The surface covered by this nanobody was a largely hydrophobic patch on an NAD-binding domain protein of the 3-hydroxyacyl-CoA dehydrogenase type from Escherichia coli, formed by one face of a helix and the neighbouring strands and loops. All structures and binding outcomes described here were computed, and none was measured.

Target sequence: MMINVQTVAVIGSGTMGAGIAEIAASHGHQVLLYDISAEALTRAIDGIHARLNSRVTRGKLTAETCERTLKRLIPVTDIHALAAADLVIEPASERLDV

Starting nanobody: QVQLVESGGGLVQPRGSLRLSCAASGFTFSILSMSWYRQAPGKEREMVSTIIIIGGLTNYSDSVKGRFTISRDNAKNTVYLHMNSLKPEDTAVYYCNADTGDDDPWGQGTQVTVSS

The predicted pose of the binder on its target:
């Protein structure tokens, strides 16, 4: 039976985590983007907003879809909030050894 | 920079099966997700399926859910689209796309034709 994933948790808001969170949100998932640092979360959300706006400018995304995608991104600093997730993704800090 | 090459297209009977491959090369460590899109004559290109590389989260359009499966061979930087229960409406050029955060490279496409 294929599991229907509605809510995704992403652990870590560095470059990979932010990218994964953006992609999951763009496909309709609620995304709990977790980081211990609220400052890191703010930078990640700002970066995602900038990437989505670039796609709007290039005609690959409507402004309405951009806003809906951003609303699905939920920054959290409390690890216990991740209990709501159907799937948890923790990006590796290094991809060179795969 | 990332290069994508699709293969595996062809002519297939209705209710038949086909496996498409997309091989990635170049700066493949930058790839966050890989997707299949398709474009039928006279229609806009549409998303078919996506896989997020880390964690393996998959997404499907409603028109292919339950019939198509996306998978990845991490060792070979290759993504597959297993297409089952094919319909004439699935006839299209299928394109592979990668999201690297900065760049969205596309393959050249592979034709899938489902005879009526």
């Amino acid at each position: 039976m294929m599991i229907n994933v509605q809510t995704v948790a992403v652990i870590g808001s560095g470059t990979m985590g932010a990218g994964i969170a953006e992609i999951a949100a763009s496909h309709g998932h609620q995304v709990l983007l977790y980081d211990i640092s609220a400052e890191a979360l703010t930078r990640a959300i700002d970066g995602i907003h900038a990437r989505l706006n670039s796609r709007v400018t290039r005609g690959k995304l409507t402004a309405e879809t951009c806003e809906r995608t951003l609303k699905r991104l939920i920054p959290v600093t409390d690890i216990h909030a991740l209990a709501a997730a159907d799937l948890v993704i923790e990006p590796a800090s290094e991809r060179l050894d795969v | 920079q990332v290069q994508l090459v699709e293969s595996g297209g062809g002519l297939v009977q209705p209710r038949g099966s086909l496996r498409l491959s997309c091989a990635a090369s170049g700066f493949t460590f930058s790839i966050l997700s890989m997707s299949w899109y398709r474009q039928a004559p006279g229609k806009e290109r549409e998303m078919v399926s996506t896989i997020i590389i880390i964690g393996g989260l998959t997404n499907y359009s409603d028109s292919v859910k339950g019939r198509f499966t996306i998978s990845r061979d991490n060792a070979k930087n290759t993504v597959y689209l297993h297409m089952n229960s094919l319909k004439p409406e699935d006839t299209a050029v299928y394109y592979c796309n990668a999201d690297t955060g900065d760049d969205d490279p596309w393959g050249q496409g592979t034709q899938v034709t489902v005879s009526s």

Residues are numbered sequentially along each chain, not by an antibody scheme. In the starting model, the binder's CDR1 and CDR2 lay along the target helix from Met16 to His27, CDR2 also reached the adjacent strands, and CDR3 formed salt bridges with target Arg51 and Arg55. Each round altered the best design so far, called the reference.

The first round introduced F29D/I52T/G55L. Binder Ile52 had packed against target Ile20, Ile23 and Ala24, while Phe29 grazed target Met16 and Gly55 grazed target Ile89. Following these changes, the complex showed greatly impaired predicted binding. No reliable pose emerged. A polar threonine amid hydrophobic partners may have been responsible, though no change was isolated.

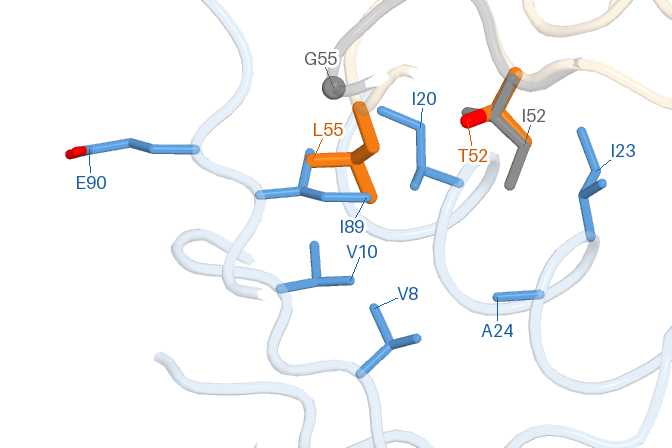
G55L and I52T overlaid on the earlier pose near target Ile20, Ile23, Ala24 and Ile89, with old side chains gray, new ones orange and target residues blue. Throughout, dashed lines are the polar contacts of just the one model drawn; the description keeps to bonds found in a majority of the models.

Next came F29D/L32M/T50N. Binder Phe29 had brushed target Met16, Leu32 had rested on target Gly19 and Ile23, and Thr50 had packed against and hydrogen-bonded to target His27. The computed outcome was a large improvement, and this became the reference. Met32 kept the leucine's partners and added Met16, Asp29 still only brushed Met16, and Asn50 touched His27 without the hydrogen bond. A longer, flexible methionine plausibly fitted the helix better, but the credit belonged to the set.

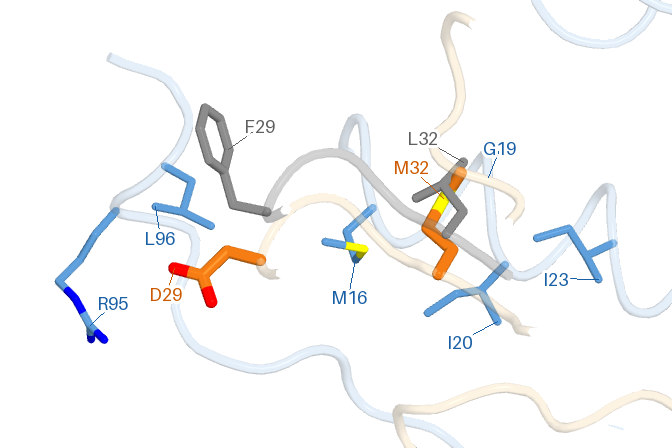
L32M and F29D beside target Met16, Gly19, Ile20 and Ile23.

D99T altered a CDR3 aspartate that, in the new reference, packed on target Ile23 and no longer made its original salt bridges. As modelled, the change appeared to enhance binding, and it was carried forward. Thr99 touched the same isoleucine. A neutral side chain bearing a methyl group probably suited that neighbour better than a carboxylate, which is costly to shield from water.

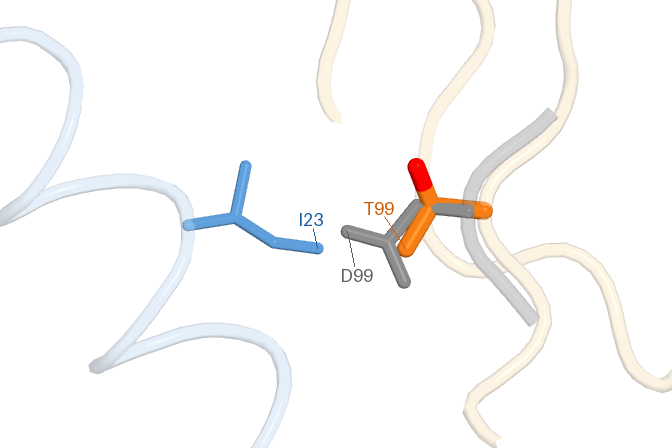
D99T next to target Ile23.

In S33R/N50S/T58S, the binder residues replaced had touched target Ile23, His27 and Met2, respectively. Given these changes, the binder was predicted to bind far worse, and it had no dependable pose. A long, charged arginine may have fitted poorly against Ile23, although the serines could also have cost packing.

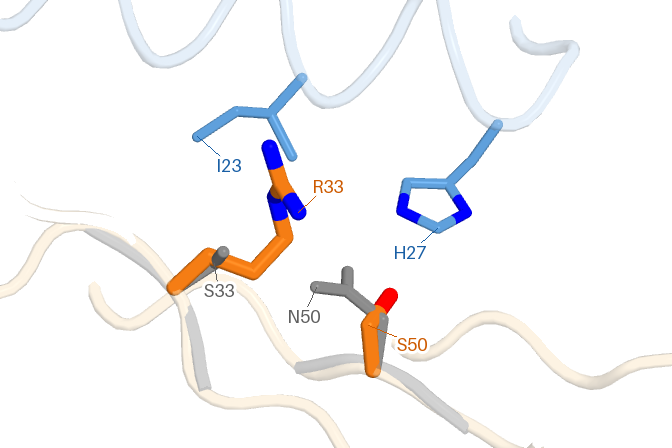
S33R and N50S overlaid on the earlier pose near target Ile23 and His27.

N50I/L57N/T58E involved binder Asn50, beside target His27, Leu57, packed against target Val5, His29 and Leu87, and Thr58, on target Met2. The mutant was expected to bind much less avidly than the reference. Its placement was uncertain. Putting an amide and a charge against mostly nonpolar partners was one possible cause.

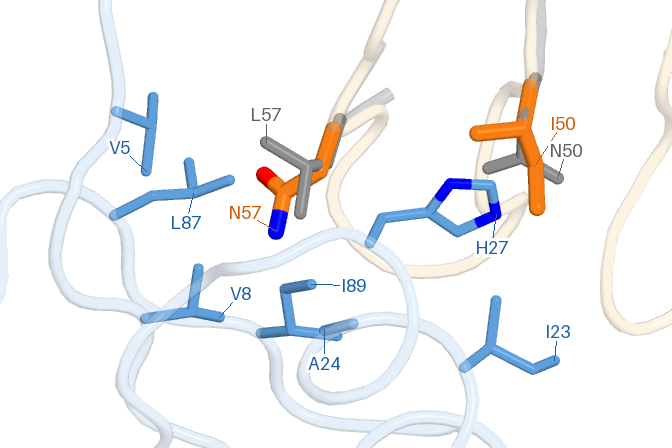
L57N and N50I overlaid on the earlier pose near target Val5, His27 and Leu87.

The next round tried I52M/L57Y/N59Y. Binder Ile52 had sat on the target helix and Leu57 against target Val5, His29 and Leu87, while Asn59 packed on target His27 and hydrogen-bonded to His29. Following the changes, predicted binding was severely impaired, with no convincing pose. Two aromatic rings and a reshaped side chain at 52 may together have been more than the surface could accommodate.

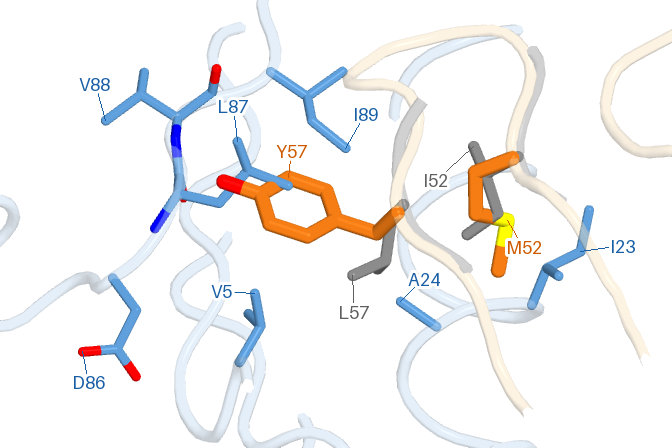
L57Y and I52M overlaid on the earlier pose near target Val5, Ile23, Ala24 and Leu87.

A single change, I52F, was then made to the binder residue lying against target Ile20, Ile23 and Ala24. The computed outcome was a steep decline, and the model could not settle on a pose. Phenylalanine is also hydrophobic, so the result suggested that this site selected for size and shape, which a broad, rigid ring did not match.

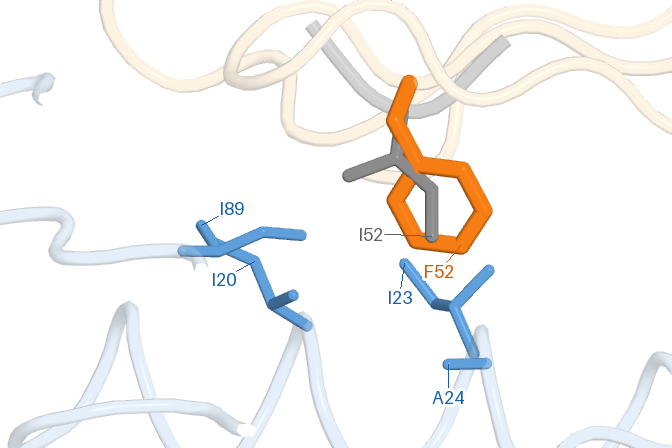
I52F among target Ile20, Ile23, Ala24 and Ile89.

I52Y replaced the same isoleucine, with the same helix partners. In the model it appeared to impair binding greatly, again leaving no reliable pose. Since phenylalanine had fared similarly, the ring was a likelier culprit than the hydroxyl group.

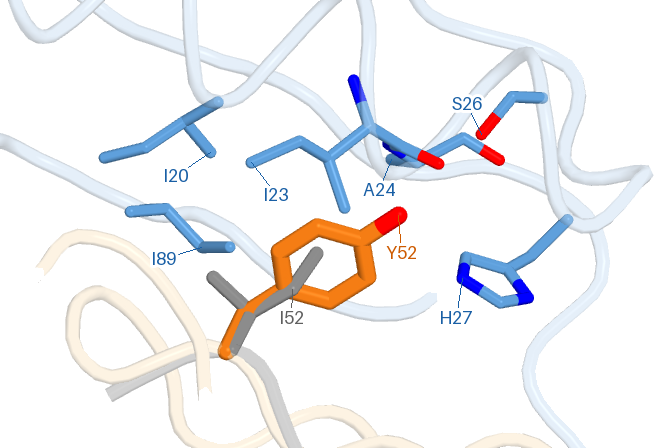
I52Y overlaid on the earlier pose near target Ile20, Ile23, Ala24 and His27.

S33R/I54V changed binder Ser33, which touched target Ile23, and Ile54, which packed on target Ile20, Ile89 and Pro91. With this pair, the nanobody was predicted to bind worse, and the reference stood. The modelled binder had moved: Arg33 packed on target Thr42 and formed a salt bridge with Asp46, while Val54 met target Ile45, His49, Leu70 and Leu73. As in the earlier variant containing it, arginine may have been hard to house at the original site, and its new salt bridge came with a less favourable complex.

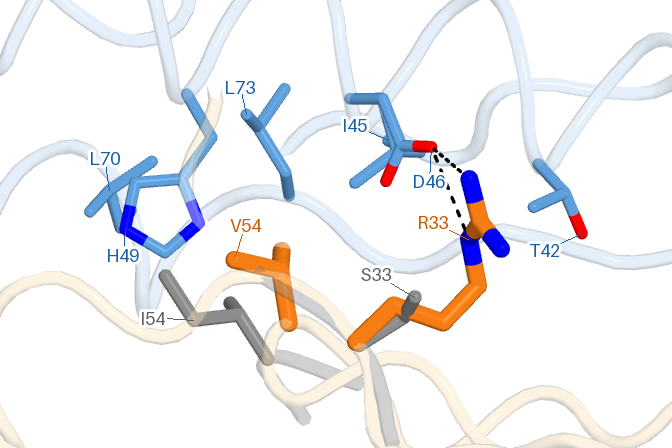
I54V and S33R near target Thr42, Ile45, Asp46, His49, Leu70 and Leu73, with the old binder laid onto the new pose.

N59S shortened the binder residue that packed on target His27 and hydrogen-bonded to His29. This mutant was expected to bind less avidly than the reference and was set aside. Ser59 retained both interactions, so the contacts did not explain the loss.

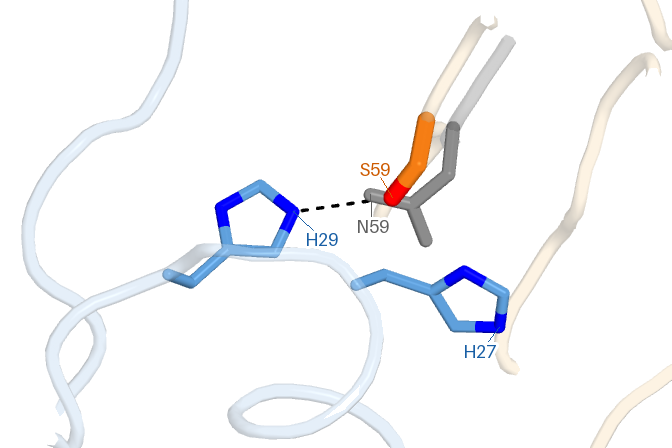
N59S beside target His27 and His29.

S33E/I52T changed two binder residues that shared target Ile23, with Ile52 also touching Ile20 and Ala24. Following the pair, the complex showed much poorer predicted binding and no trustworthy pose. Both changes raised the polarity against the hydrophobic helix face, and either could have been at fault.

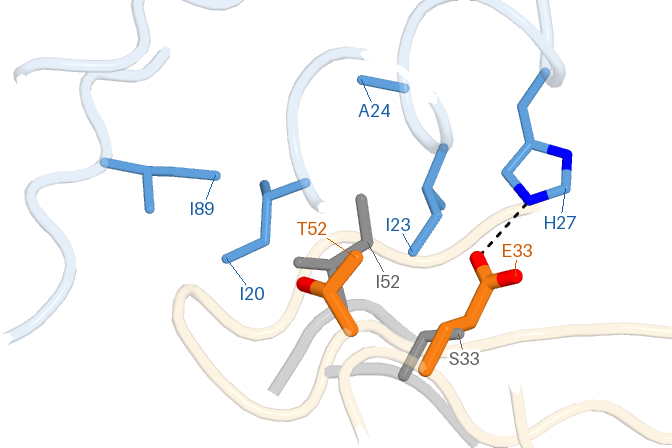
I52T and S33E near target Ile20, Ile23, Ala24 and His27.

The binder was next given N50L/G55W, where Asn50 had touched target His27 and Gly55 had skimmed target Leu87 and Ile89. The computed outcome was a sharp decline, without a credible pose. Tryptophan may have overfilled the gap beside the strand, though the leucine's part was unknown.

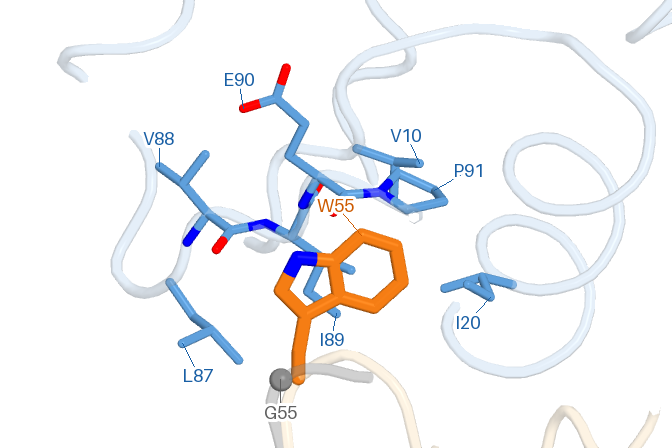
G55W overlaid on the earlier pose near target Leu87, Ile89 and Pro91.

N50T/G55N/L57F restored the starting threonine opposite target His27, and replaced binder Gly55, near target Leu87 and Ile89, and Leu57, on target Val5, His29 and Leu87. The modelled effect was a large loss of binding, and the pose was unresolved. Because threonine had been compatible with the starting pose, suspicion fell more on the amide at 55 or the ring at 57.

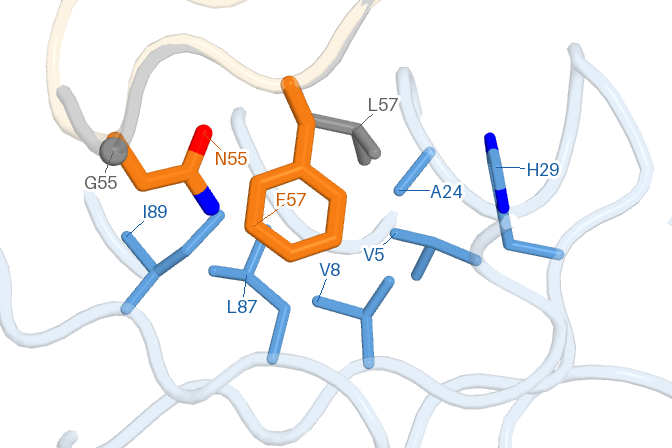
L57F and G55N overlaid on the earlier pose near target Val5, His29, Leu87 and Ile89.

M32G/L57I changed binder Met32, spread over target Met16, Gly19 and Ile23, and Leu57, on target Val5, His29 and Leu87. So altered, the binder was predicted to bind far worse and could not be placed with confidence. Glycine removed a whole packing side chain, an obvious candidate, but the shifted branch point of isoleucine may also have mattered.

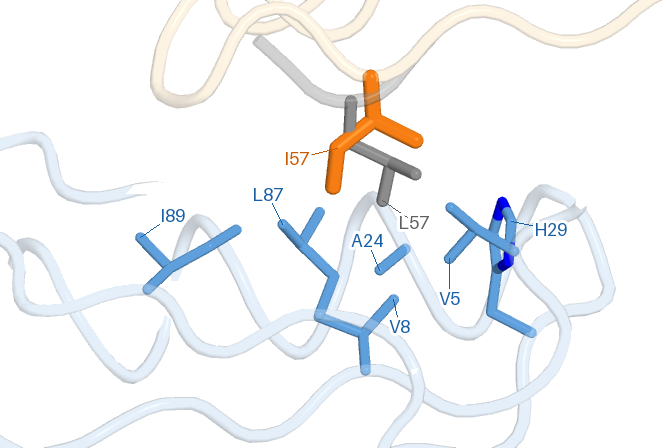
L57I near target Val5, His29, Leu87 and Ile89.

In N50R/T58S, the original binder residues had contacted target His27 and Met2, respectively. The mutant was expected to bind far less avidly than the reference, and no firm pose was found. Arginine may have crowded the histidine, although T58S, common to this and an earlier poor variant, could not be cleared.

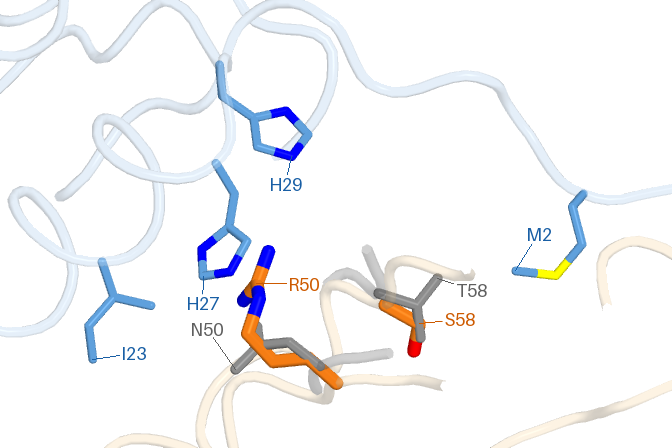
N50R and T58S near target Met2, Ile23, His27 and His29.

M32R/L57I/N59S replaced binder Met32 on the target helix, Leu57 against target Val5, His29 and Leu87, and Asn59 beside target His27 and His29. Following these changes, predicted binding fell greatly, with no reliable pose. N59S had been unfavourable alone, and a charge on the nonpolar helix face probably added to the cost.

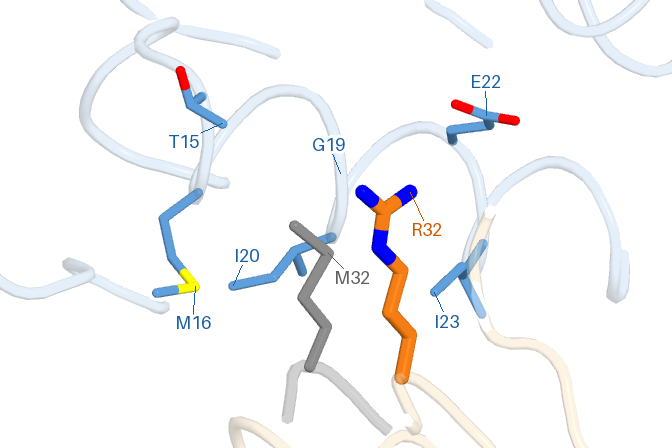
M32R near target Thr15, Met16, Gly19, Ile20, Glu22 and Ile23.

Another round made G55A/D102E. Binder Gly55 had only skimmed target Leu87 and Ile89, and Asp102 had no steady target contact. The computed outcome was an improvement, and the pair was kept. Ala55 now packed on Ile89, while Glu102 still lacked a steady partner. Binder Met32 gained target Ile20, and binder Ile54 lost Ile20 and Ile89. A methyl group may have filled a space unsuited to the larger residues tried at 55, though alanine was never tested alone.

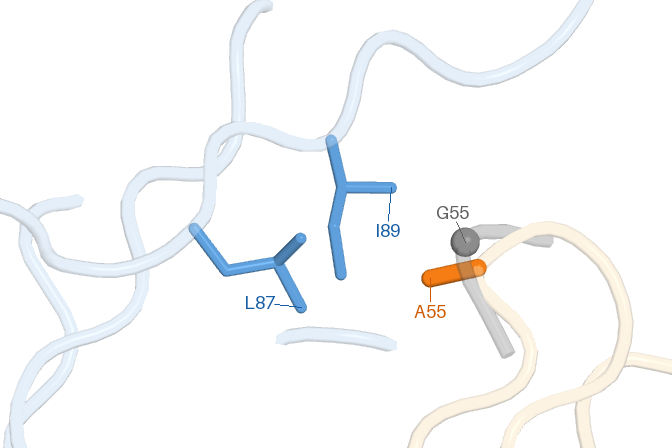
G55A beside target Leu87 and Ile89.

That variant, carrying F29D/L32M/T50N/G55A/D99T/D102E, was the best overall. It had a confidently modelled interface and was predicted to bind far better than the starting nanobody.

Final design: QVQLVESGGGLVQPRGSLRLSCAASGFTDSIMSMSWYRQAPGKEREMVSNIIIIAGLTNYSDSVKGRFTISRDNAKNTVYLHMNSLKPEDTAVYYCNATTGEDDPWGQGTQVTVSS

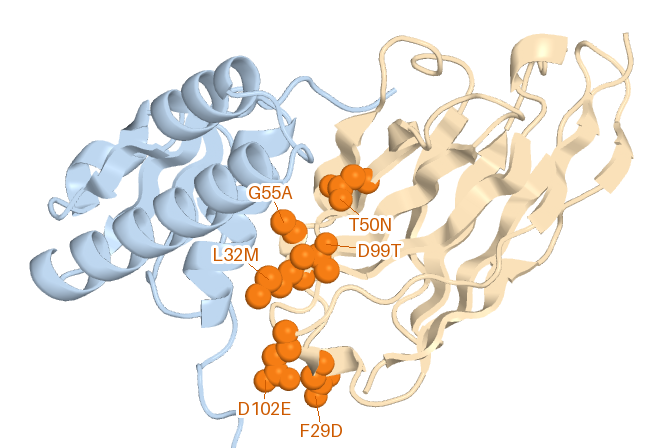
The whole final complex, with the target pale blue, the binder pale orange and side chains that differ from the start as orange spheres.

The predictions favoured closely fitted, uncharged side chains over the target helix. Target Ile23 was the hub, met by binder Met32, Ser33, Ile52 and Thr99. The preferred residues were a flexible methionine at 32, stretching from target Thr15 to Ile23, a small residue at 33, a branched aliphatic isoleucine at 52, and threonine rather than aspartate at 99. Along the target's strands and loops, the favoured arrangement put binder Ile54 on Pro91, a small alanine at 55 on Ile89, and Leu57 on Val5, His29 and Leu87. Binder Met47, Asn50 and Asn59 covered target His27, with Asn59 also hydrogen-bonding to His29.

The clearest things to avoid, each shown by a single change, were aromatic rings at binder position 52 and serine at 59. Combined changes also argued, less directly, against charge at 32 or 33, glycine at 32, residues larger than alanine at 55, and replacing Asn50, Leu57 or Thr58.